An antibody Fv against a Streptomyces transglycosylase SLT domain

The starting design was an antibody Fv modelled against a Streptomyces transglycosylase SLT domain-containing protein, possibly just one domain of it.

Target sequence: MSSAQYSCLSNVVYRESSWDPFATNSSSGAYGLFQALPGSKMESAGSDWRTNPLTQMRWGISYMNSRYGSPCDAWYFWQKNGWY

Starting design: VH: EVQLQESGPSLVKPSQTLSLTCSVTGDSITSGYWSWIRKFPGNKLEYMGYILPEGNANYHPSLKSRISITRDTSKNQYYLQLNSVTTEDTATYYCASEGLDVWGAGTTVTVSS VL: DIVLTQSPATLSVTPGDSVSLSCRASQSVLKYLHWYQQKSHESPRLLIKYASTRVSGIPSRFSGSGSGTDFTLSINSVETEDFGMYFCQQNDDLPLTFGGGTKLEIK

A model of the two together, with the target as the first chain:
Amino acid sequence: MSSAQYSCLSNVVYRESSWDPFATNSSSGAYGLFQALPGSKMESAGSDWRTNPLTQMRWGISYMNSRYGSPCDAWYFWQKNGWY
Amino acid sequence: EVQLQESGPSLVKPSQTLSLTCSVTGDSITSGYWSWIRKFPGNKLEYMGYILPEGNANYHPSLKSRISITRDTSKNQYYLQLNSVTTEDTATYYCASEGLDVWGAGTTVTVSS
Amino acid sequence: DIVLTQSPATLSVTPGDSVSLSCRASQSVLKYLHWYQQKSHESPRLLIKYASTRVSGIPSRFSGSGSGTDFTLSINSVETEDFGMYFCQQNDDLPLTFGGGTKLEIK
Repeated sequence: MSSAQYSCLSNVVYRESSWDPFATNSSSGAYGLFQALPGSKMESAGSDWRTNPLTQMRWGISYMNSRYGSPCDAWYFWQKNGWY
Repeated sequence: EVQLQESGPSLVKPSQTLSLTCSVTGDSITSGYWSWIRKFPGNKLEYMGYILPEGNANYHPSLKSRISITRDTSKNQYYLQLNSVTTEDTATYYCASEGLDVWGAGTTVTVSS
Repeated sequence: DIVLTQSPATLSVTPGDSVSLSCRASQSVLKYLHWYQQKSHESPRLLIKYASTRVSGIPSRFSGSGSGTDFTLSINSVETEDFGMYFCQQNDDLPLTFGGGTKLEIK
């Protein structure tokens, strides 16, 4: 991953969870570093998704690549919309 | 081995509250999400909502005004309440584990006068 | 709400035939599409998760494919125990939704 893409990834994680792998939105149930909703879709990257930040990181990178094309595309979307 | 079993009345009158219990064995209800699903006559499935490990619930928007999902961690049970039922709420009700991989046997509830 | 449209509504086949069941989503769900089987008087049984991952214990004649909006469940050489209802389900976005189902029945 390029340093530019890592910086964009870091921005998304900071804004979503403040780098807390246990961050939980109490009303929606959004969970983890990337505030996945539902959090259980992170299971696609590993069964330890609830507690292992590396599993969450693998999931988040794959998700941003699949949904947006890249972490920087996801960060651009976030900056425009306040969510991703 | 995780097992789920629904219990509650099989007949409820219109305008009353439907109350169901899901009893869980083999896992703690605080370890993940726990769901309620119903299957209407005609084989249509509806995801009704779930309860979080923290005890809060998330609901299908169409049911939000009349549904409540709660739990009792000391009994390892969680509950469905559906208020103001009509004949359109006649269905088989299932509880299910996170990921919807383990389901209860289902309980059929008929709403009829 | 993400609408999942399954087709056909009914498939009538002879044991030994191979079949494909379609599920189409109203918007992309990426790979977050799952397949269930429900036989008469039984609970739903998870067959395929994440579009193509067969659950442990599910026979290899079941396979899934697709991503985004178009998904297929394939059954090679249908066996008599395979007759019943098949549902797709998405967990990409809330509320979680199911397709309307495909009934697989004996011809």

Heavy-chain residues carry the prefix H:, light-chain residues L:, and target residues none; numbering is sequential along each chain. All structures and outcomes here were computed, not measured in an assay.

The heavy chain lay against the target's loops. H:Tyr33, H:Tyr50 and H:Asn56 hydrogen-bonded to the backbone of Gly29, Ser28 and Ser26, respectively, and H:Glu98 formed a salt bridge with Arg50. The light chain mainly covered helices. L:Leu30 rested on Tyr63, Ser66 and Arg67, while L:Tyr32 lay against Lys41 and Tyr63 and hydrogen-bonded to Trp59. L:Asp92 paired with Lys41 and Arg67, and L:Lys49 with Glu43.

Each variant was compared with its parent, the best design up to that point.

The first variant, H:Gly32Leu/L:Leu30Val, came out behind in the prediction. The new leucine in CDR-H1 settled against Arg50, but the shorter valine in CDR-L1 lost Tyr63 and only grazed Ser66 and Arg67. The lost helical packing may have outweighed the gain.

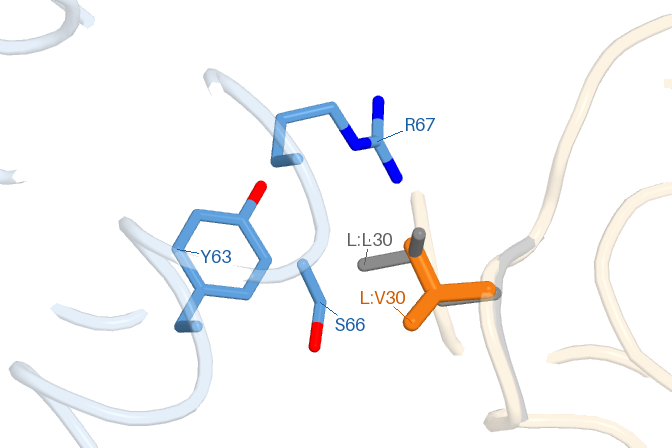
L:Leu30Val beside Tyr63, Ser66 and Arg67, with the old side chain gray, the new one orange and target residues blue. Only one of the repeated predictions is pictured each time, with dashes for its possible hydrogen bonds; the text follows the consensus of the predictions, so the two can differ.

L:Tyr32Trp/L:Asp92Leu fell far behind, and no reliable pose emerged. Both original residues had contacted Lys41. Tryptophan is bulkier than tyrosine and lacks its hydroxyl, while leucine in CDR-L3 cannot replace aspartate's two salt bridges. Either swap could have been responsible.

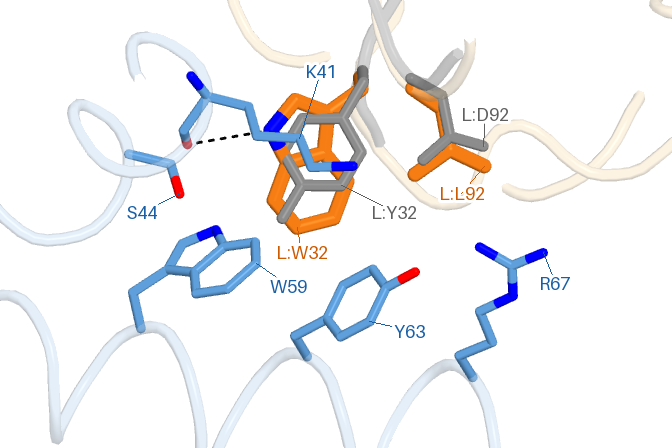
L:Tyr32Trp/L:Asp92Leu with Lys41, Trp59, Tyr63 and Arg67.

H:Leu52Ile/L:Leu30Tyr/L:Tyr32Arg/L:Asn91Leu also finished far behind, without a dependable placement. In the parent, H:Leu52 lay on Gly29 and L:Asn91 was peripheral. Arginine at L:32 would bring positive charge close to Lys41, a plausible liability, though only one of four changes.

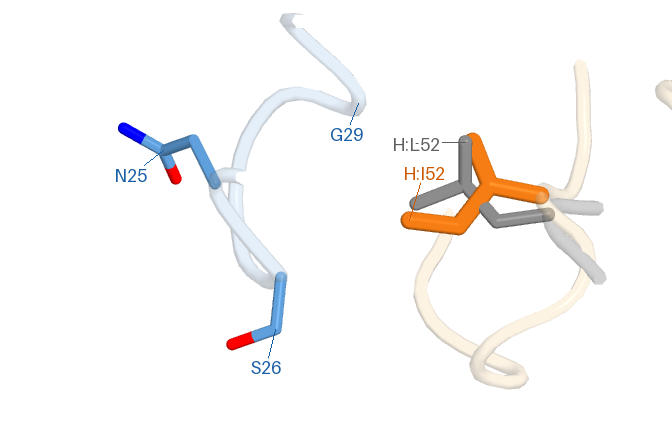
H:Leu52Ile near Asn25, Ser26 and Gly29.

With H:Tyr33Asp/H:Asn58Tyr, the design came out far ahead in the prediction and became the parent. Position H:33 in CDR-H1 traded its hydrogen bond to Gly29 for a salt bridge with Arg50, giving that arginine a second acidic partner. The new CDR-H2 tyrosine merely brushed Ser28, and L:Leu94 gained packing on Pro38. Charge pairing is an attractive explanation, but the swaps were not tested separately.

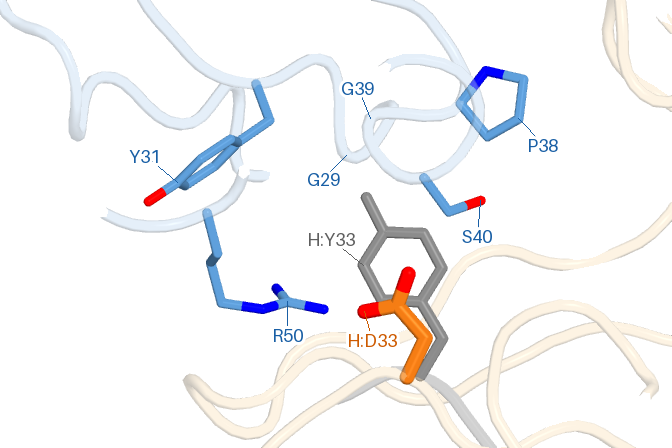
H:Tyr33Asp with Gly29, Ser40 and Arg50 among the surrounding target residues.

H:Glu54Gln/L:Asn91Ser came out behind this new parent. Both positions made only glancing contacts before and after, H:54 near Thr24 and L:91 near Pro38 and Lys41. Elsewhere, H:Asn56 gained a hydrogen bond to the Ser26 backbone, but the H:Asp33 salt bridge and L:Tyr50's bond to the Ser44 backbone disappeared. Any cost may therefore have been indirect.

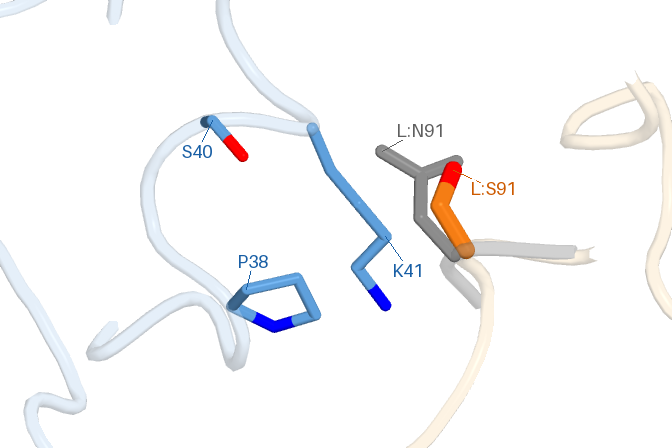
L:Asn91Ser beside Pro38, Ser40 and Lys41.

The prediction put H:Gly32Trp/H:Asn56Thr/H:Tyr58Leu/L:Leu30Ala far behind. Tryptophan and threonine made only marginal contact, and the new leucine leaned on Ser28. Alanine at L:30 gave up the helical packing, and L:Ser28 lost its backbone hydrogen bond to Arg67. As with valine, a smaller side chain seemed unable to cover this patch.

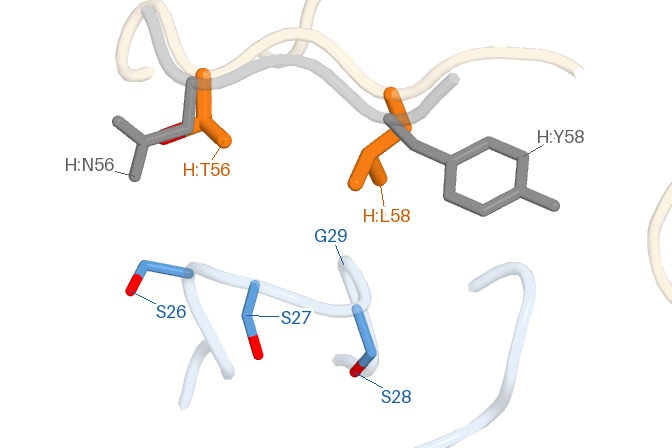
H:Tyr58Leu/H:Asn56Thr along the target loop from Ser26 to Gly29.

H:Ser31Asp/H:Asp33Lys/L:Tyr32Phe/L:Asp92Glu trailed by a wide margin and could not be placed with confidence. Although H:31 became acidic near Arg50, lysine reversed the charge that had paired with it. Phenylalanine removed the hydroxyl available to Trp59, and glutamate lengthened the acid between Lys41 and Arg67. Their individual effects remained unknown.

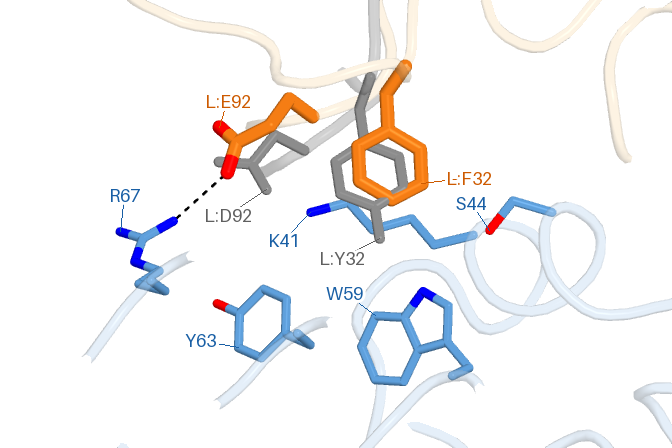
L:Tyr32Phe/L:Asp92Glu with Lys41, Trp59, Tyr63 and Arg67.

H:Gly32Lys/L:Lys31Ile/L:Ser52Thr/L:Asn91Ser came out ahead, and all four swaps were carried forward. The new residues at H:32, L:31 and L:91 only skimmed the target, like their predecessors, and L:52 still had no consistent contact. H:Ser31 gained a backbone hydrogen bond to Arg50, while L:Tyr50 lost its bond to Ser44. These contacts do not clearly explain the gain. L:Asn91Ser had now appeared in both a losing and a winning variant, showing why a group's result cannot be assigned to each member.

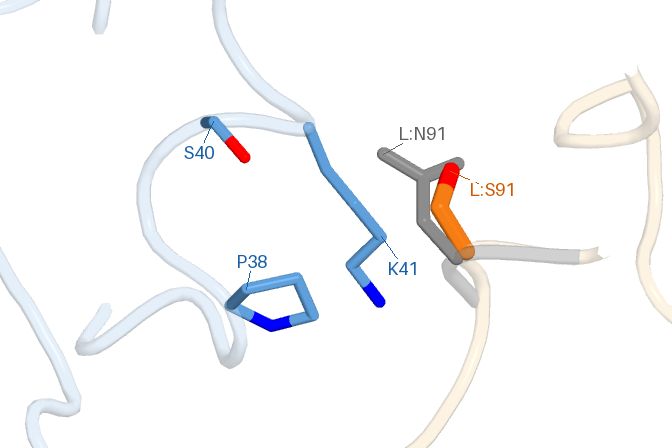
L:Asn91Ser with Pro38, Ser40 and Lys41.

L:Tyr50Phe/L:Ser91Ala moved ahead in the prediction and became the next parent. Without the hydroxyl, position L:50 in CDR-L2 lost its hydrogen bond to Glu43, but the ring stayed on Glu43 and Ser44 and added Lys41. Alanine remained as peripheral as serine. Charged side chains have nonpolar stems, so this surface may suit a plain aromatic ring, although alanine could also have contributed.

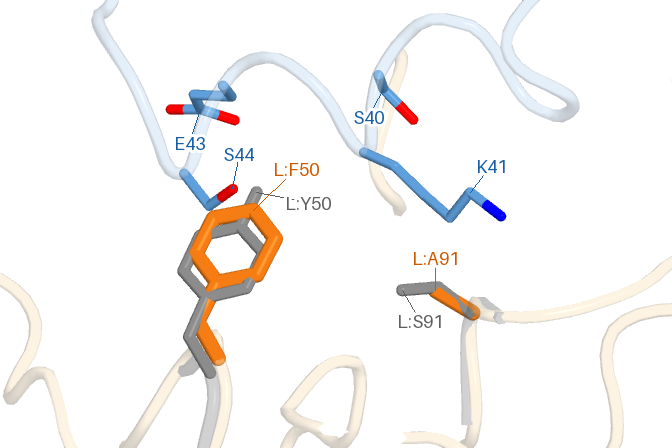
L:Tyr50Phe/L:Ser91Ala near Ser40, Lys41, Glu43 and Ser44.

L:Leu30Asn/L:Phe50Tyr dropped far behind. Tyrosine recovered the Glu43 hydrogen bond but stopped packing against Lys41, and asparagine exchanged leucine's broad contact for a hydrogen bond to Ser66. L:Ser28 and L:Asp92 both lost their bonds to Arg67, and L:Tyr32 came off Tyr63. This suggests that leucine had helped organize its neighbours.

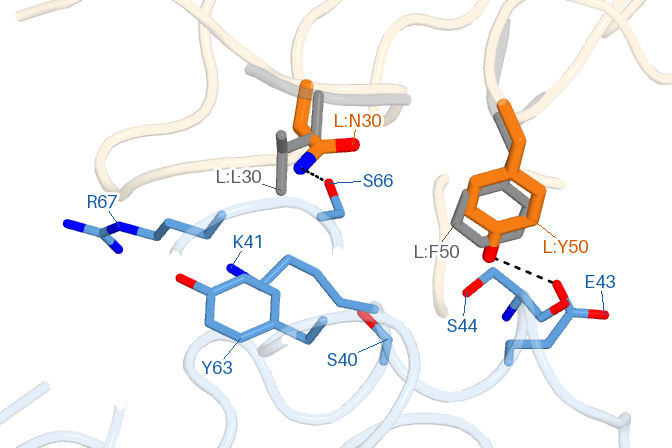
L:Phe50Tyr/L:Leu30Asn with Lys41, Glu43, Tyr63, Ser66 and Arg67.

For H:Asn56Lys/L:Tyr32Trp, the prediction was again far behind the parent. Lysine preserved the Ser26 contacts. Tryptophan lay against Lys41, Ser44, Trp59 and Tyr63 and hydrogen-bonded to the Lys41 backbone rather than Trp59. The heavy chain gained contacts with Arg50, including an H:Asp33 salt bridge, and H:Tyr58 met Ser28. However, H:Tyr50 lost its Ser28 hydrogen bond, H:Leu52 left Gly29 and H:Glu54 stopped packing against Thr24. The added contacts apparently could not offset the disturbed fit.

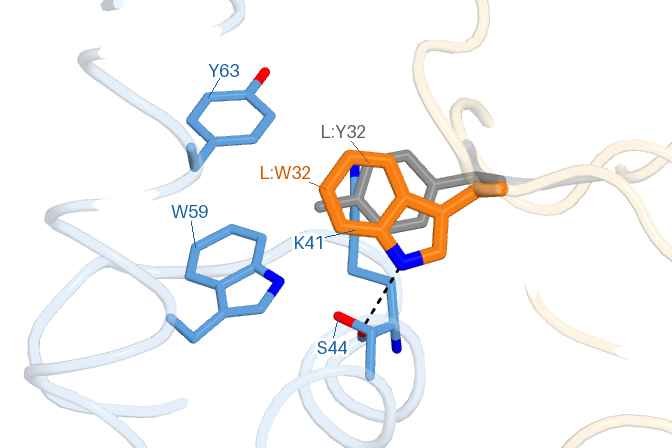
L:Tyr32Trp among Lys41, Ser44, Trp59 and Tyr63.

H:Tyr50Trp/L:Leu30Ile/L:Tyr32Arg/L:Leu94Val came out far behind, with its position on the target uncertain. The swaps removed the hydroxyl facing Ser28, reshaped the side chain on Tyr63, shortened the one on Leu37 and again offered arginine to Lys41. With so many contacts at stake, no single cause could be identified.

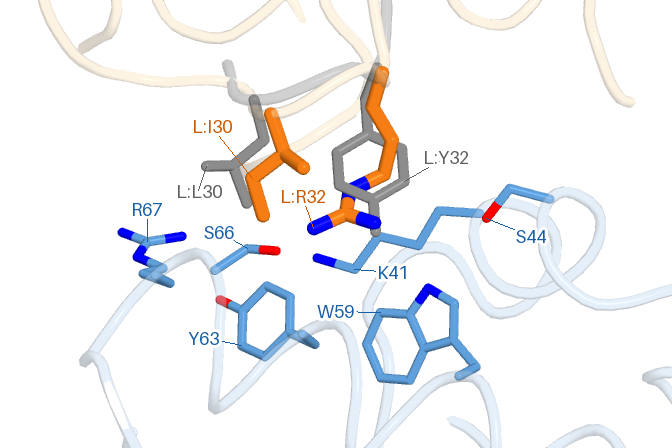
L:Tyr32Arg/L:Leu30Ile with Lys41, Trp59, Tyr63, Ser66 and Arg67.

The parent stayed ahead of H:Asp33Glu/L:Phe50Gln. Aspartate had only a fleeting contact with Arg50 in this parent, and the longer glutamate formed no salt bridge either. Glutamine hydrogen-bonded to the backbone of Lys41 and Ser44 but kept packing only on Ser44, and H:Glu98 lost its packing on Ser40. Polar bonds seemed a poor substitute for the ring's coverage.

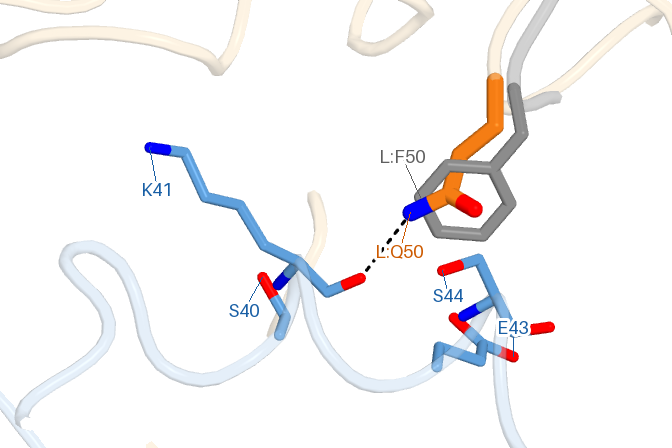
L:Phe50Gln beside Ser40, Lys41, Glu43 and Ser44.

H:Glu98Tyr/L:Asp92Ile landed far behind and yielded no trustworthy pose. The CDR-H3 glutamate had lain against Ser40 and Trp49 while pairing with Arg50, and the aspartate had bridged Lys41 and Arg67. Removing both acids would deprive three positive charges of their salt bridges, a likely reason for the result.

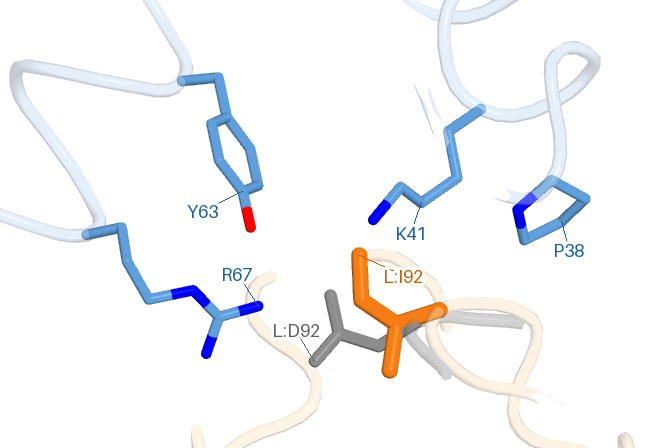
L:Asp92Ile near Pro38, Lys41, Tyr63 and Arg67, with the variant laid onto the parent's pose.

H:Pro53Asn/L:Phe50Tyr came out behind in the prediction. Position H:53 stayed at the fringe of Arg50, and tyrosine again traded Lys41 packing for a Glu43 hydrogen bond. H:Asp33 regained its salt bridge, but H:Glu54 lost its hold on Thr24 and H:Asn56 its bond to Ser26. Removing the rigid proline may have loosened CDR-H2, adding to any cost of the tyrosine.

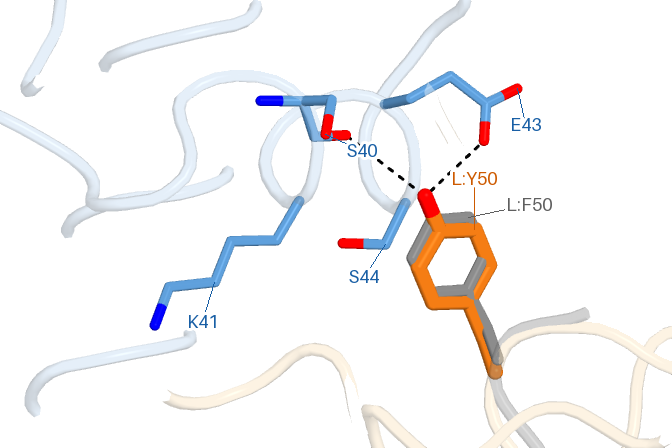
L:Phe50Tyr with Ser40, Lys41, Glu43 and Ser44.

H:Lys32Gln/L:Tyr32Gln ended far behind. The heavy-chain position remained marginal. The light-chain glutamine stayed against Lys41 and hydrogen-bonded to its backbone and to Ser44, but no longer engaged Trp59 or Tyr63. L:Leu94 gained Pro38, while H:Glu54 lost packing on Thr24. As with tryptophan, new bonds did not appear to replace tyrosine's particular fit.

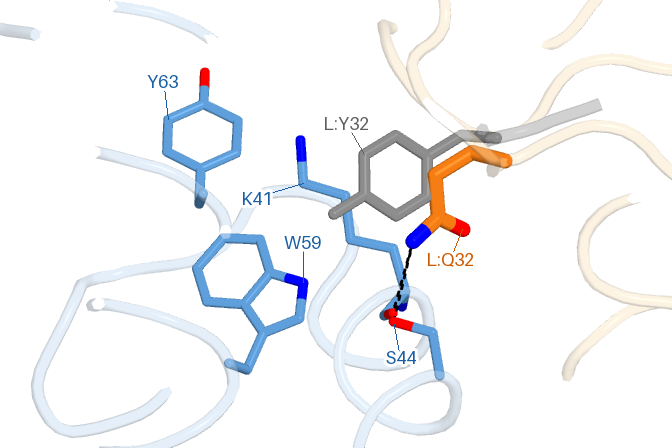
L:Tyr32Gln among Lys41, Ser44, Trp59 and Tyr63.

The best design was therefore the parent established by L:Tyr50Phe/L:Ser91Ala. Relative to the start, it carried H:Gly32Lys/H:Tyr33Asp/H:Asn58Tyr/L:Lys31Ile/L:Tyr50Phe/L:Ser52Thr/L:Asn91Ala. It came out far ahead of the start, with a confidently predicted interface, though whether it really binds is unknown.

Final design: VH: EVQLQESGPSLVKPSQTLSLTCSVTGDSITSKDWSWIRKFPGNKLEYMGYILPEGNAYYHPSLKSRISITRDTSKNQYYLQLNSVTTEDTATYYCASEGLDVWGAGTTVTVSS VL: DIVLTQSPATLSVTPGDSVSLSCRASQSVLIYLHWYQQKSHESPRLLIKFATTRVSGIPSRFSGSGSGTDFTLSINSVETEDFGMYFCQQADDLPLTFGGGTKLEIK

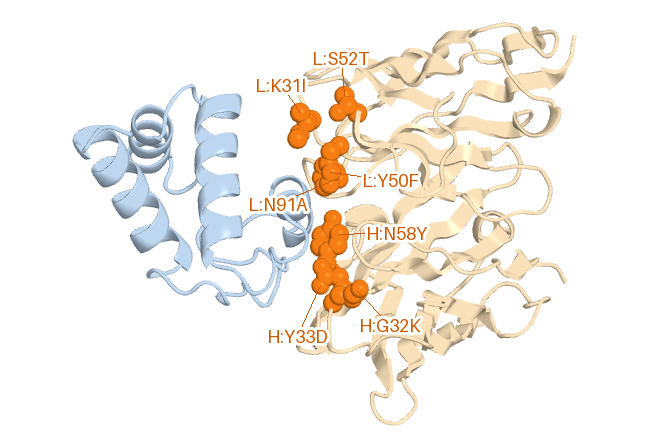
The final complex, with the target pale blue, the binder pale orange and side chains that differ from the start as orange spheres.

Because swaps always came in groups, the lessons are inferences. On the target's helices, the predictions favor leucine at L:30 over Tyr63, Ser66 and Arg67, tyrosine at L:32 reaching Lys41, Trp59 and Tyr63, and phenylalanine at L:50 across Lys41, Glu43 and Ser44. They also favor opposite charges: L:Asp92 for Lys41 and Arg67, and H:Glu98 for Arg50. L:Lys49 paired with Glu43 but was never varied.

On the loops, the favored arrangement has polar H:Tyr50, H:Glu54 and H:Asn56 bonding to Ser28, Thr24 and Ser26, with nonpolar H:Leu52 on Gly29 and L:Leu94 on Leu37. Aspartate at H:33 accompanied the largest gain, although its salt bridge was absent from the final model.

The predictions argue against replacing L:Tyr32 or L:Asp92, shrinking L:Leu30, or trading broad packing at L:30 and L:50 for hydrogen bonds. They favor keeping these central contacts intact while adjusting the residues around them.